The starting design is an antibody Fv that sits across several strands and loops of its target, the EIIB type-1 domain of the glucose-specific PTS system EIICB component from Salmonella typhimurium.

Starting design: VH: QVQLVQSGAEVKKPGASVKVSCKASGYTFTDYFINWMRQAPGQGLEWMGWILPIIDLRTYADKFQGRVTFTLDTSISTAYMELSRLRSDDTAVYYCARDLGPLTFSGLGYWGQGTLVTVSS VL: DVVMTQSPLSLPVTLGQPASISCRSSQSLLEFDGFNYLHWYLQKPGQSPQLLIYLASNRASGVPDRFSGSGSGTDFTLKISRVEAEDVGVYYCMQSEDDYATFGQGTKLEIK

Target: SEMAPALVAAFGGKENITNLDACITRLRVSVADVAKVDQAGLKKLGAAGVVVAGSGVQAIFGTKSDNLKTEMDEYIRNS

The two are predicted to dock like this:
């Protein structure tokens, strides 16, 4: 979808994403530098909330998370 | 300050349903998982599942899938657990519990007082 | 389902002595964020369970420092450095990996 580039940017760009996964409640993203993550941007993109712990960032997108992960993976691969 | 108050004890016949309430106070109700557990007399704890109100999403343990339903009334900060087609081995104390942190499942920090449900003919 | 196995299931302890409870999981509980999603609870006689340790090693608010948790991956330990009478009850480990939980069978701690 059109969201994938915006989501990747909000996590600080593809170079900042070290691992990308999803579960039924959220995107589960490991990042190199949490300070580069635009949490407000994630909420504007539709996350109900954002949780930061250690190097992990979780964006609460609910059941659409798996589709978003797939689209982000595809975008990262093609860029 | 954080408080979970459950409905009173129930006696049910096999085949009936029971609905246990869990009224929350002292925090932003929508932001935390509410988990349900049960404990049969003399037995260990069993996890039944959770509901996350902010996205109205719920998960049930496999054992209870098809018999249990979690619902909410956010206007009164209350969660409900309904268990249908009751049988005698559903006799247990049922607990609700809130997670320690918002939007995470990282430890059940606050527990209700428990609700004894007795299923007998 | 992730299977949680506690040992021992019965733990008689002399007052003032240390106690140790083991919990093993059928798969790693180490999540992407670097935390182990393993938690310990105490259920004192006649009471609701109470959280003791969360994320393997963090003491919950109000829990005495004689309680400590350790371990990573699949093997976890709860230690009580000096058992007191108020520590009597059943101890449970619980995993919450991928927002799905299972409890261990429980360990009954008694004063002998």
């Amino acid at each position: 979808s059109e969201m994938a580039p915006a989501l990747v940017a909000a996590f600080g760009g593809k170079e900042n994403i070290t691992n990308l996964d999803a579960c039924i409640t959220r995107l589960r993203v490991s990042v190199a530098d949490v300070a580069k993550v635009d949490q407000a941007g994630l909420k504007k993109l539709g996350a109900a909330g954002v949780v930061v712990a250690g190097s992990g960032v979780q964006a609460i997108f609910g059941t659409k998370s798996d589709n978003l992960k797939t689209e982000m993976d595809e975008y990262i691969r093609n860029s | 300050q954080v408080q979970l108050v459950q409905s009173g004890a129930e006696v049910k016949k096999p085949g009936a349903s029971v609905k246990v309430s869990c009224k929350a106070s002292g925090y932003t109700f929508t932001d935390y998982f509410i988990n349900w557990m049960r404990q049969a007399p003399g037995q260990g704890l069993e996890w039944m599942g959770w509901i996350l109100p902010i996205i109205d999403l719920r998960t049930y343990a496999d054992k209870f899938q098809g018999r249990v339903t979690f619902t909410l009334d956010t206007s009164i900060s209350t969660a409900y657990m309904e268990l249908s087609r009751l049988r005698s081995d559903d006799t247990a104390v049922y607990y609700c519990a809130r997670d320690l942190g918002p939007l995470t499942f990282s430890g059940l920090g606050y527990w209700g007082q428990g609700t004894l449900v007795t299923v007998s003919s | 389902d992730v299977v949680m196995t506690q040992s021992p299931l019965s733990l008689p302890v002399t007052l003032g002595q240390p106690a140790s409870i083991s919990c093993r999981s059928s798969q790693s509980l180490l999540e992407f964020d670097g935390f182990n999603y393993l938690h310990w609870y105490l259920q004192k006689p006649g009471q609701s369970p109470q959280l003791l340790i969360y994320l393997a090693s963090n003491r919950a608010s109000g829990v005495p420092d004689r309680f400590s948790g350790s371990g990573s991956g699949t093997d976890f330990t709860l230690k009580i450095s000096r058992v007191e009478a108020e520590d009597v009850g059943v101890y449970y480990c619980m995993q919450s990996e991928d927002d799905y939980a299972t409890f261990g069978q429980g360990t009954k701690l008694e004063i002998k």

Numbering runs sequentially along each chain, without an antibody scheme. Heavy-chain W50, I55 and L57 in CDR-H2 gather around the target's I24–T25 loop, while heavy-chain L103 in CDR-H3 covers target G49, V51 and I60. Light-chain E31 and D98 form salt bridges with target R28, and light-chain D99 forms one with target R26. All structures and outcomes here come from computation, not from an assay. Each variant is made from, and compared with, the best design so far, called the reference.

Q: Light-chain F35, in CDR-L1, grazes target A53. What happens to predicted binding in the F35M variant?

A: It likely stays put. Methionine only brushes target A53 and G54, suggesting that neither side chain contributes much in this pose.

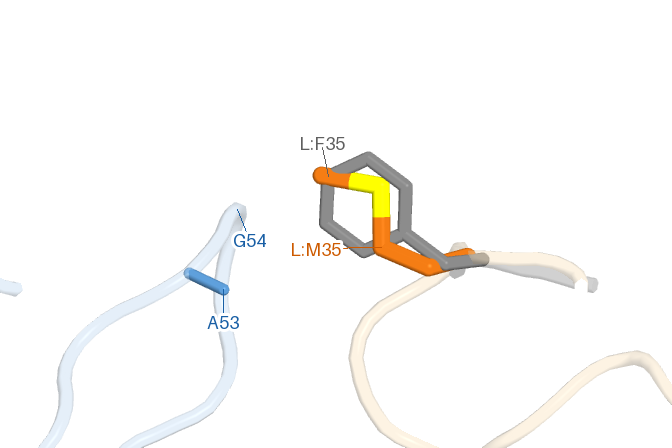
Light-chain F35M beside target A53 and G54, with the old side chain gray, the new one orange and target residues blue. In every panel, a dashed line is a polar contact in that particular model; the text follows the consensus of the predictions, so the two can differ.

Q: Light-chain D99, in CDR-L3, hydrogen-bonds to target T25 as well as pairing with R26. Is D99E, with light-chain F35N beside target A53, harmful or helpful?

A: Neither, by the prediction. Glutamate keeps both interactions and rests against target C23 and T25, but heavy-chain L103 and T104 lose target V51. The gains and losses may cancel.

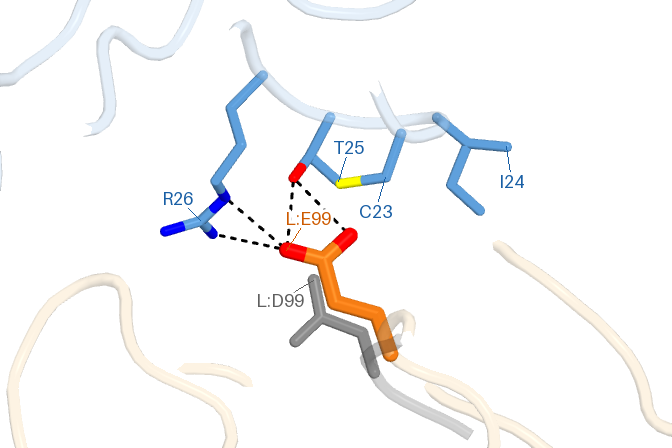
Light-chain D99E with target C23, I24, T25 and R26.

Q: Light-chain E31 and D98 both pair with target R28. Is the E31L plus D98N variant predicted to bind less well than the reference?

A: Yes, less well. The leucine lies against target R28 and the asparagine against C23. Both salt bridges are gone, and packing probably cannot make up for them.

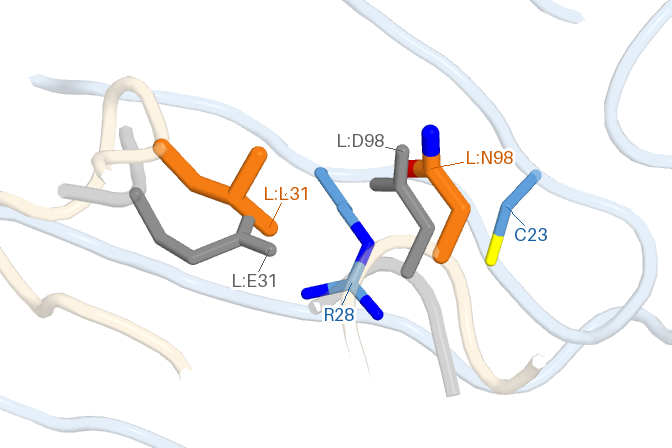
Light-chain E31L and D98N with target C23 and R28.

Q: Light-chain D99 holds target T25 and R26. Would the D99F variant be preferred over the reference?

A: No, the reference is predicted to bind far better. The variant cannot be placed reliably on the target, plausibly because a phenyl ring supplies neither the hydrogen bond nor the charge.

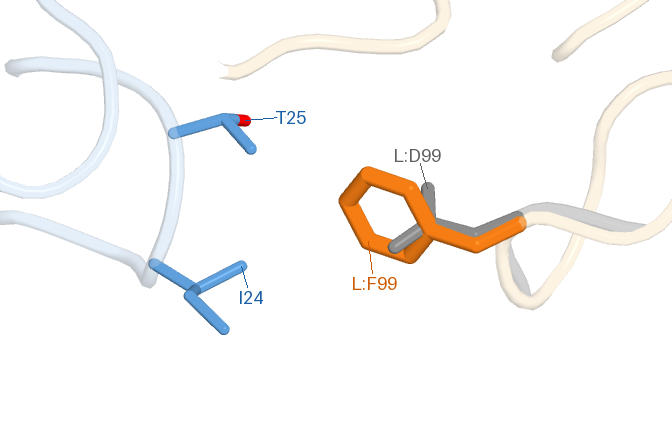
Light-chain D99F near target I24 and T25, with the old binder laid onto the new pose.

Q: Light-chain F32 lies against target R28, V29, G56 and Q58, and light-chain D98 pairs with that arginine. F32W plus D98L: keep or toss?

A: Toss; predicted binding worsens. Tryptophan keeps the same neighbours, while leucine hardly reaches target R28. The lost salt bridge may matter, though a cost from the larger ring cannot be excluded.

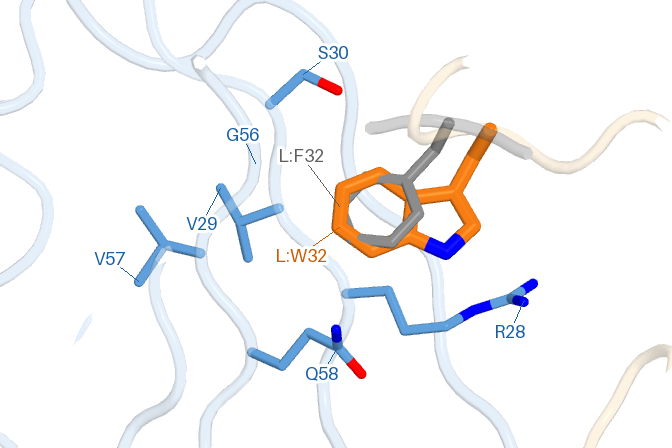
Light-chain F32W among target R28, V29, S30, G56, V57 and Q58.

Q: Heavy-chain I54 rests on target A48, and light-chain D99 engages target T25 and R26. Is I54K plus D99E expected to make the antibody stick better?

A: No, it makes modelled binding worse. Glutamate keeps its partners, but lysine only skims target A48, and CDR-H3 loses its packing against target G49 and V51. Since D99E is tolerated in another pairing, a charge beside this nonpolar patch is the likelier problem.

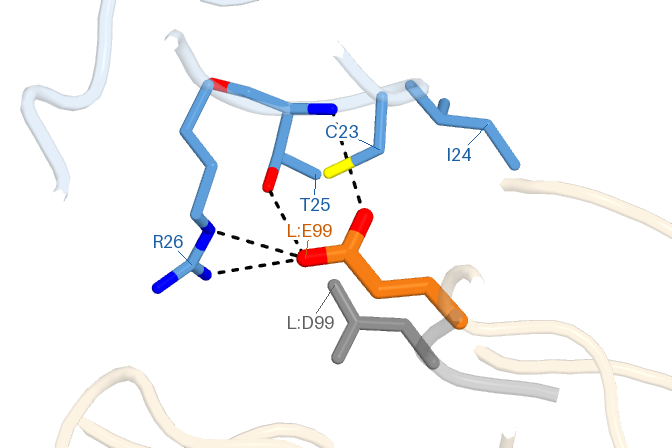
Light-chain D99E beside target C23, I24, T25 and R26.

Q: Heavy-chain L57 contacts target I24, T25 and T63, while light-chain F35 grazes target A53. What happens to predicted binding with L57D plus F35N?

A: It likely goes down sharply, and no dependable pose emerges. F35N is tolerated in an earlier variant, so suspicion falls on the aspartate, which puts a charge where leucine offers hydrophobic packing.

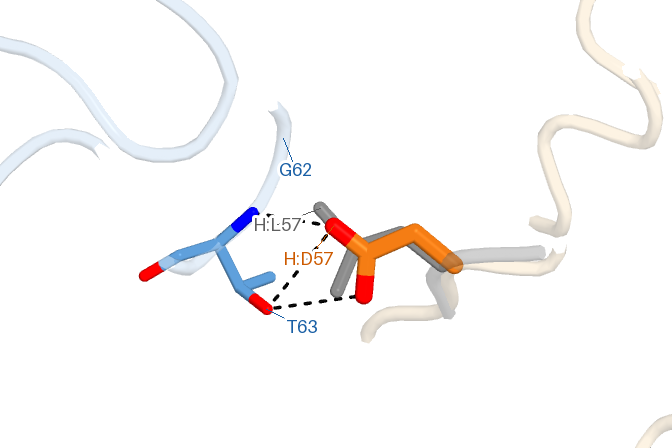
Heavy-chain L57D near target G62 and T63, with the old binder laid onto the new pose.

Q: Heavy-chain R58 has no consistent target contact, and light-chain F35 only a faint one with target A53. Is R58T plus F35M harmful or helpful?

A: Neither, as computed. The new side chains make no lasting contact either, which probably explains the indifference.

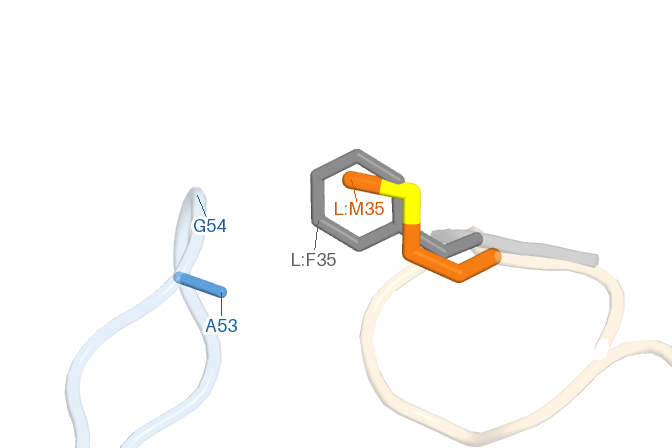
Light-chain F35M with target A53 and G54.

Q: Light-chain F35E puts an acid in place of the ring that brushes target A53. Is this variant predicted to bind less well than the reference?

A: No, about as well. Glutamate finds no regular partner and can presumably stay in water. The starting design remains the reference.

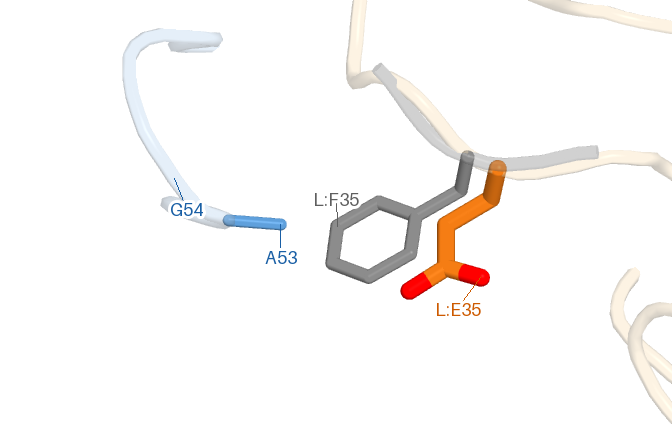
Light-chain F35E with target A53 and G54.

Q: Light-chain D98 pairs with target R28, and light-chain D99 engages target T25 and R26. Would the D98N plus D99E variant be preferred?

A: Yes, it is predicted to bind better and becomes the reference. Asparagine gives up the salt bridge, while glutamate keeps its polar interactions and adds packing against target T25. The longer reach may help, but D99E brings no gain in its other pairings, so the credit stays with the combination.

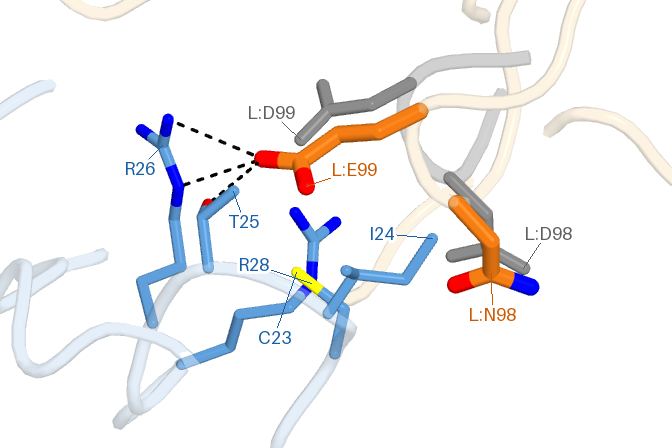
Light-chain D98N and D99E with target C23, I24, T25, R26 and R28.

Q: Heavy-chain F33, in CDR-H1, grazes target R26. Heavy-chain L103 makes a backbone hydrogen bond to that arginine and covers target G49 and V51. F33E plus L103F: keep or toss?

A: Toss; predicted binding worsens greatly, with no convincing placement. Replacing a ring with a charge, crowding the target's strands with a bulkier residue, or both could be responsible.

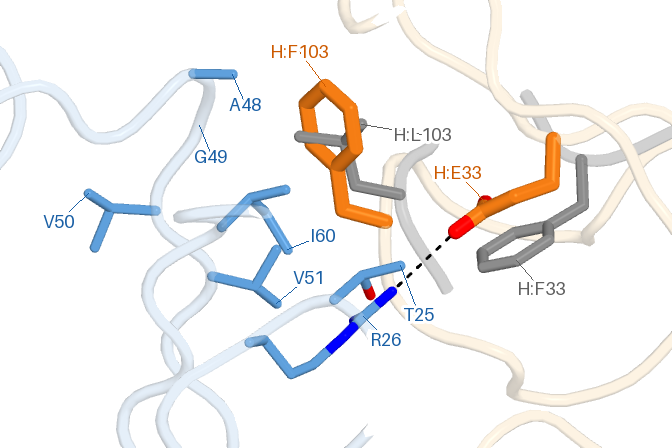
Heavy-chain F33E and L103F with target residues including T25, R26, G49, V51 and I60.

Q: In this reference, light-chain F35 sits against target A53. Is F35V expected to make the antibody stick better?

A: No, modelled binding is probably worse. Valine loses target A53, and the heavy chain loses packing at target A48 and G49. Other replacements are tolerated on the starting design, so any cost may reflect the changed reference or valine's short, branched shape.

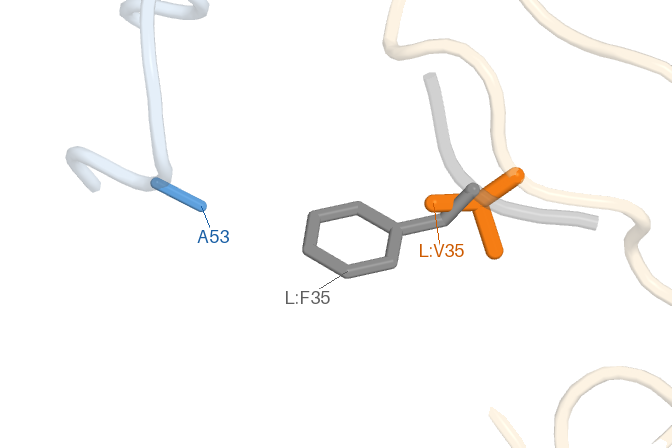
Light-chain F35V with target A53.

Q: Light-chain Y100, in CDR-L3, makes no regular contact with the target. What happens to predicted binding in the Y100L variant?

A: It likely goes up, and the mutation is carried forward. Leucine meets target I24, light-chain E99 gains hydrogen bonds to the backbone of target I24 and T25, and heavy-chain F33 settles against target T25. The smaller hydrophobic side chain seems to let this loop seat more snugly.

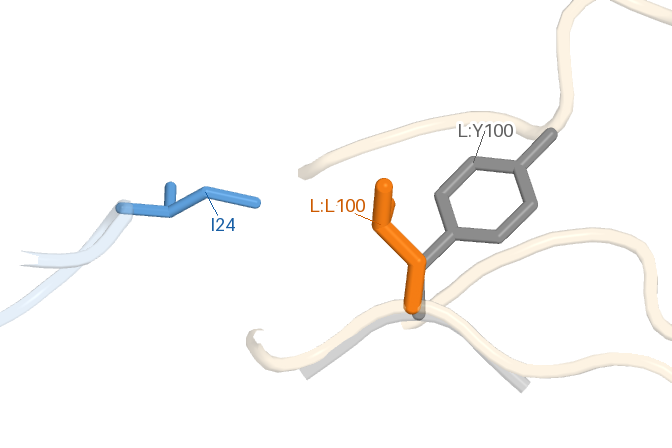
Light-chain Y100L with target I24.

Q: Light-chain E99 now touches target C23, hydrogen-bonds to I24 and T25, and pairs with R26. Is E99Y harmful or helpful?

A: Very harmful, by the prediction, which yields no trustworthy pose. Like phenylalanine, tyrosine presumably cannot replace a carboxylate in this network, despite its hydroxyl.

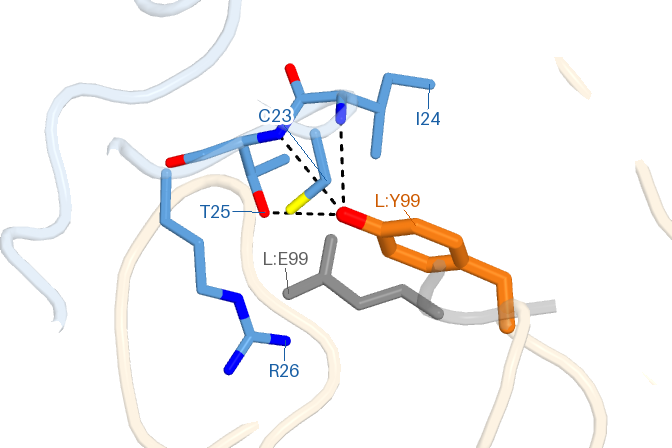
Light-chain E99Y with target C23, I24, T25 and R26.

Q: Heavy-chain F33 rests against target T25. Is the F33Y variant predicted to bind less well than the reference?

A: No, about as well, and the reference stands. Tyrosine hydrogen-bonds to target T25 and R26, but losses elsewhere, including light-chain L100's contact with target I24, may offset that.

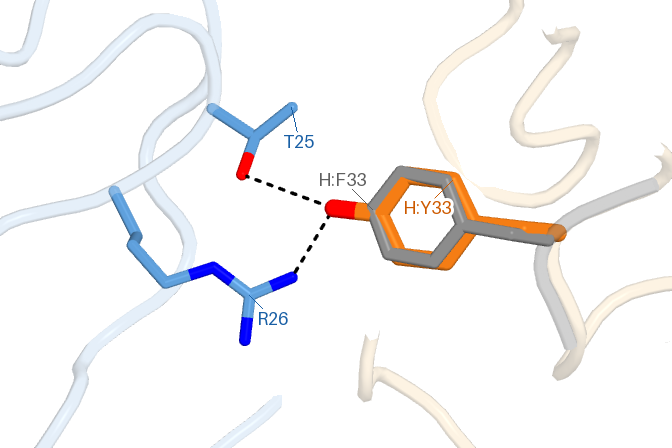
Heavy-chain F33Y with target T25 and R26.

Q: Light-chain F32 contacts target R28, V29, G56 and Q58, with a backbone hydrogen bond to S30. Light-chain E99 engages target C23 through R26. Would F32E plus E99K be preferred?

A: No, the reference is predicted to bind far better, and the variant's placement is uncertain. Lysine may be repelled by target R26, although losing the ring could also contribute.

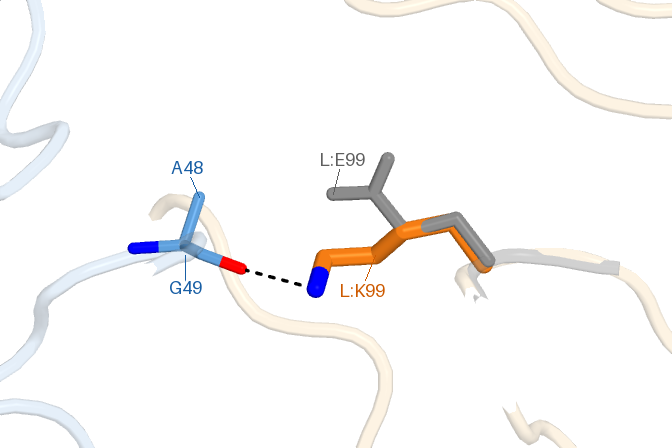
Light-chain E99K near target A48 and G49, with the old binder laid onto the new pose.

Q: Heavy-chain F33S swaps the ring lying against target T25 for a small polar side chain. Keep or toss?

A: Toss; predicted binding worsens greatly. Serine makes no stable contact, heavy-chain W50 loses target I24 and T25, and heavy-chain L57 loses target T63. Since tyrosine is tolerated, an aromatic ring here probably braces the neighbouring side chains.

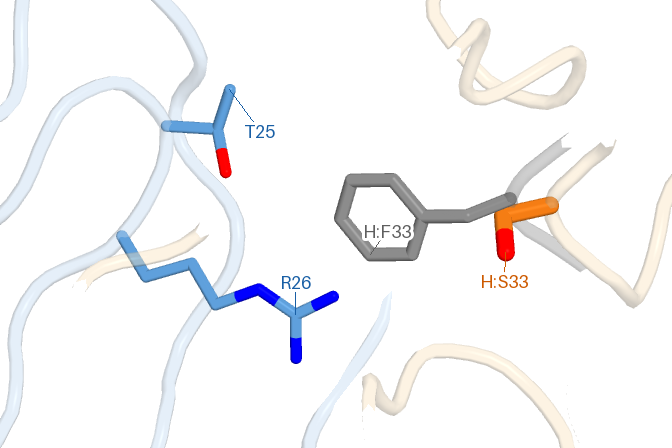
Heavy-chain F33S with target T25 and R26.

Q: Light-chain E31 forms a salt bridge with target R28, and light-chain N98 hydrogen-bonds to it. Is E31Y plus N98D expected to make the antibody stick better?

A: Yes, predicted binding improves, and both mutations are kept. Tyrosine lies against target D21 and R28 and hydrogen-bonds to D21, while the restored aspartate only brushes target C23 and I24. Light-chain E97 takes up the salt bridge with target R28, and light-chain F32 trades target R28, V29 and G56 for N19. The pair may work by adding contacts while leaving the arginine an acidic partner.

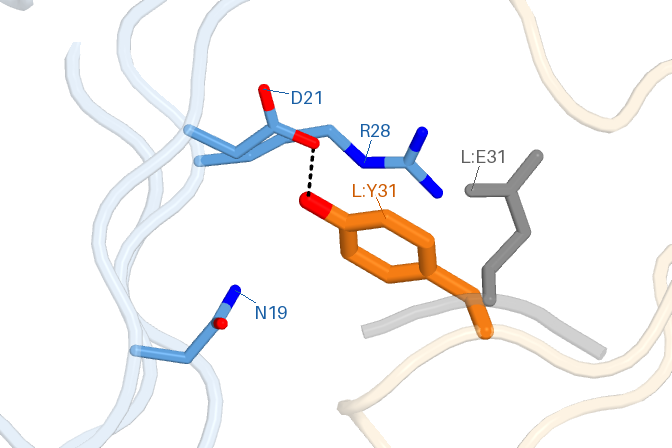
Light-chain E31Y with target N19, D21 and R28.

That variant is the best overall and is predicted to bind far better than the starting design. Its net mutations are light-chain E31Y, D99E and Y100L.

Final design: VH: QVQLVQSGAEVKKPGASVKVSCKASGYTFTDYFINWMRQAPGQGLEWMGWILPIIDLRTYADKFQGRVTFTLDTSISTAYMELSRLRSDDTAVYYCARDLGPLTFSGLGYWGQGTLVTVSS VL: DVVMTQSPLSLPVTLGQPASISCRSSQSLLYFDGFNYLHWYLQKPGQSPQLLIYLASNRASGVPDRFSGSGSGTDFTLKISRVEAEDVGVYYCMQSEDELATFGQGTKLEIK

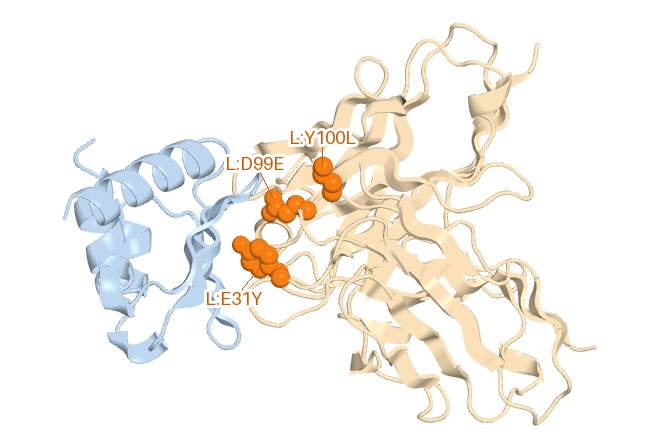
The final complex, with the target pale blue, the binder pale orange and side chains that differ from the start as orange spheres.

The predictions favor a binder that encloses the target's I24–T25 loop in hydrophobic side chains and offers acids to target R26 and R28. Heavy-chain W50, I55 and L57 and light-chain L100 line the loop, with an aromatic ring at heavy-chain 33, while heavy-chain I54 and L103 cover the nonpolar strand surface. Light-chain 99 needs an acid, with glutamate reaching both target R26 and the loop backbone. The partner for target R28 can vary, and in the best design it is light-chain E97, with light-chain Y31 packed against the same arginine.

Light-chain 35 is fairly permissive, valine probably excepted, and heavy-chain 58 accepts threonine. The predictions most clearly disfavor an aromatic residue at light-chain 99 and loss of the ring at heavy-chain 33. On the less certain evidence of paired mutations, they also argue against lysine at light-chain 99, charges at heavy-chain 54 or 57, extra bulk at heavy-chain 103, and leaving target R28 without an acid.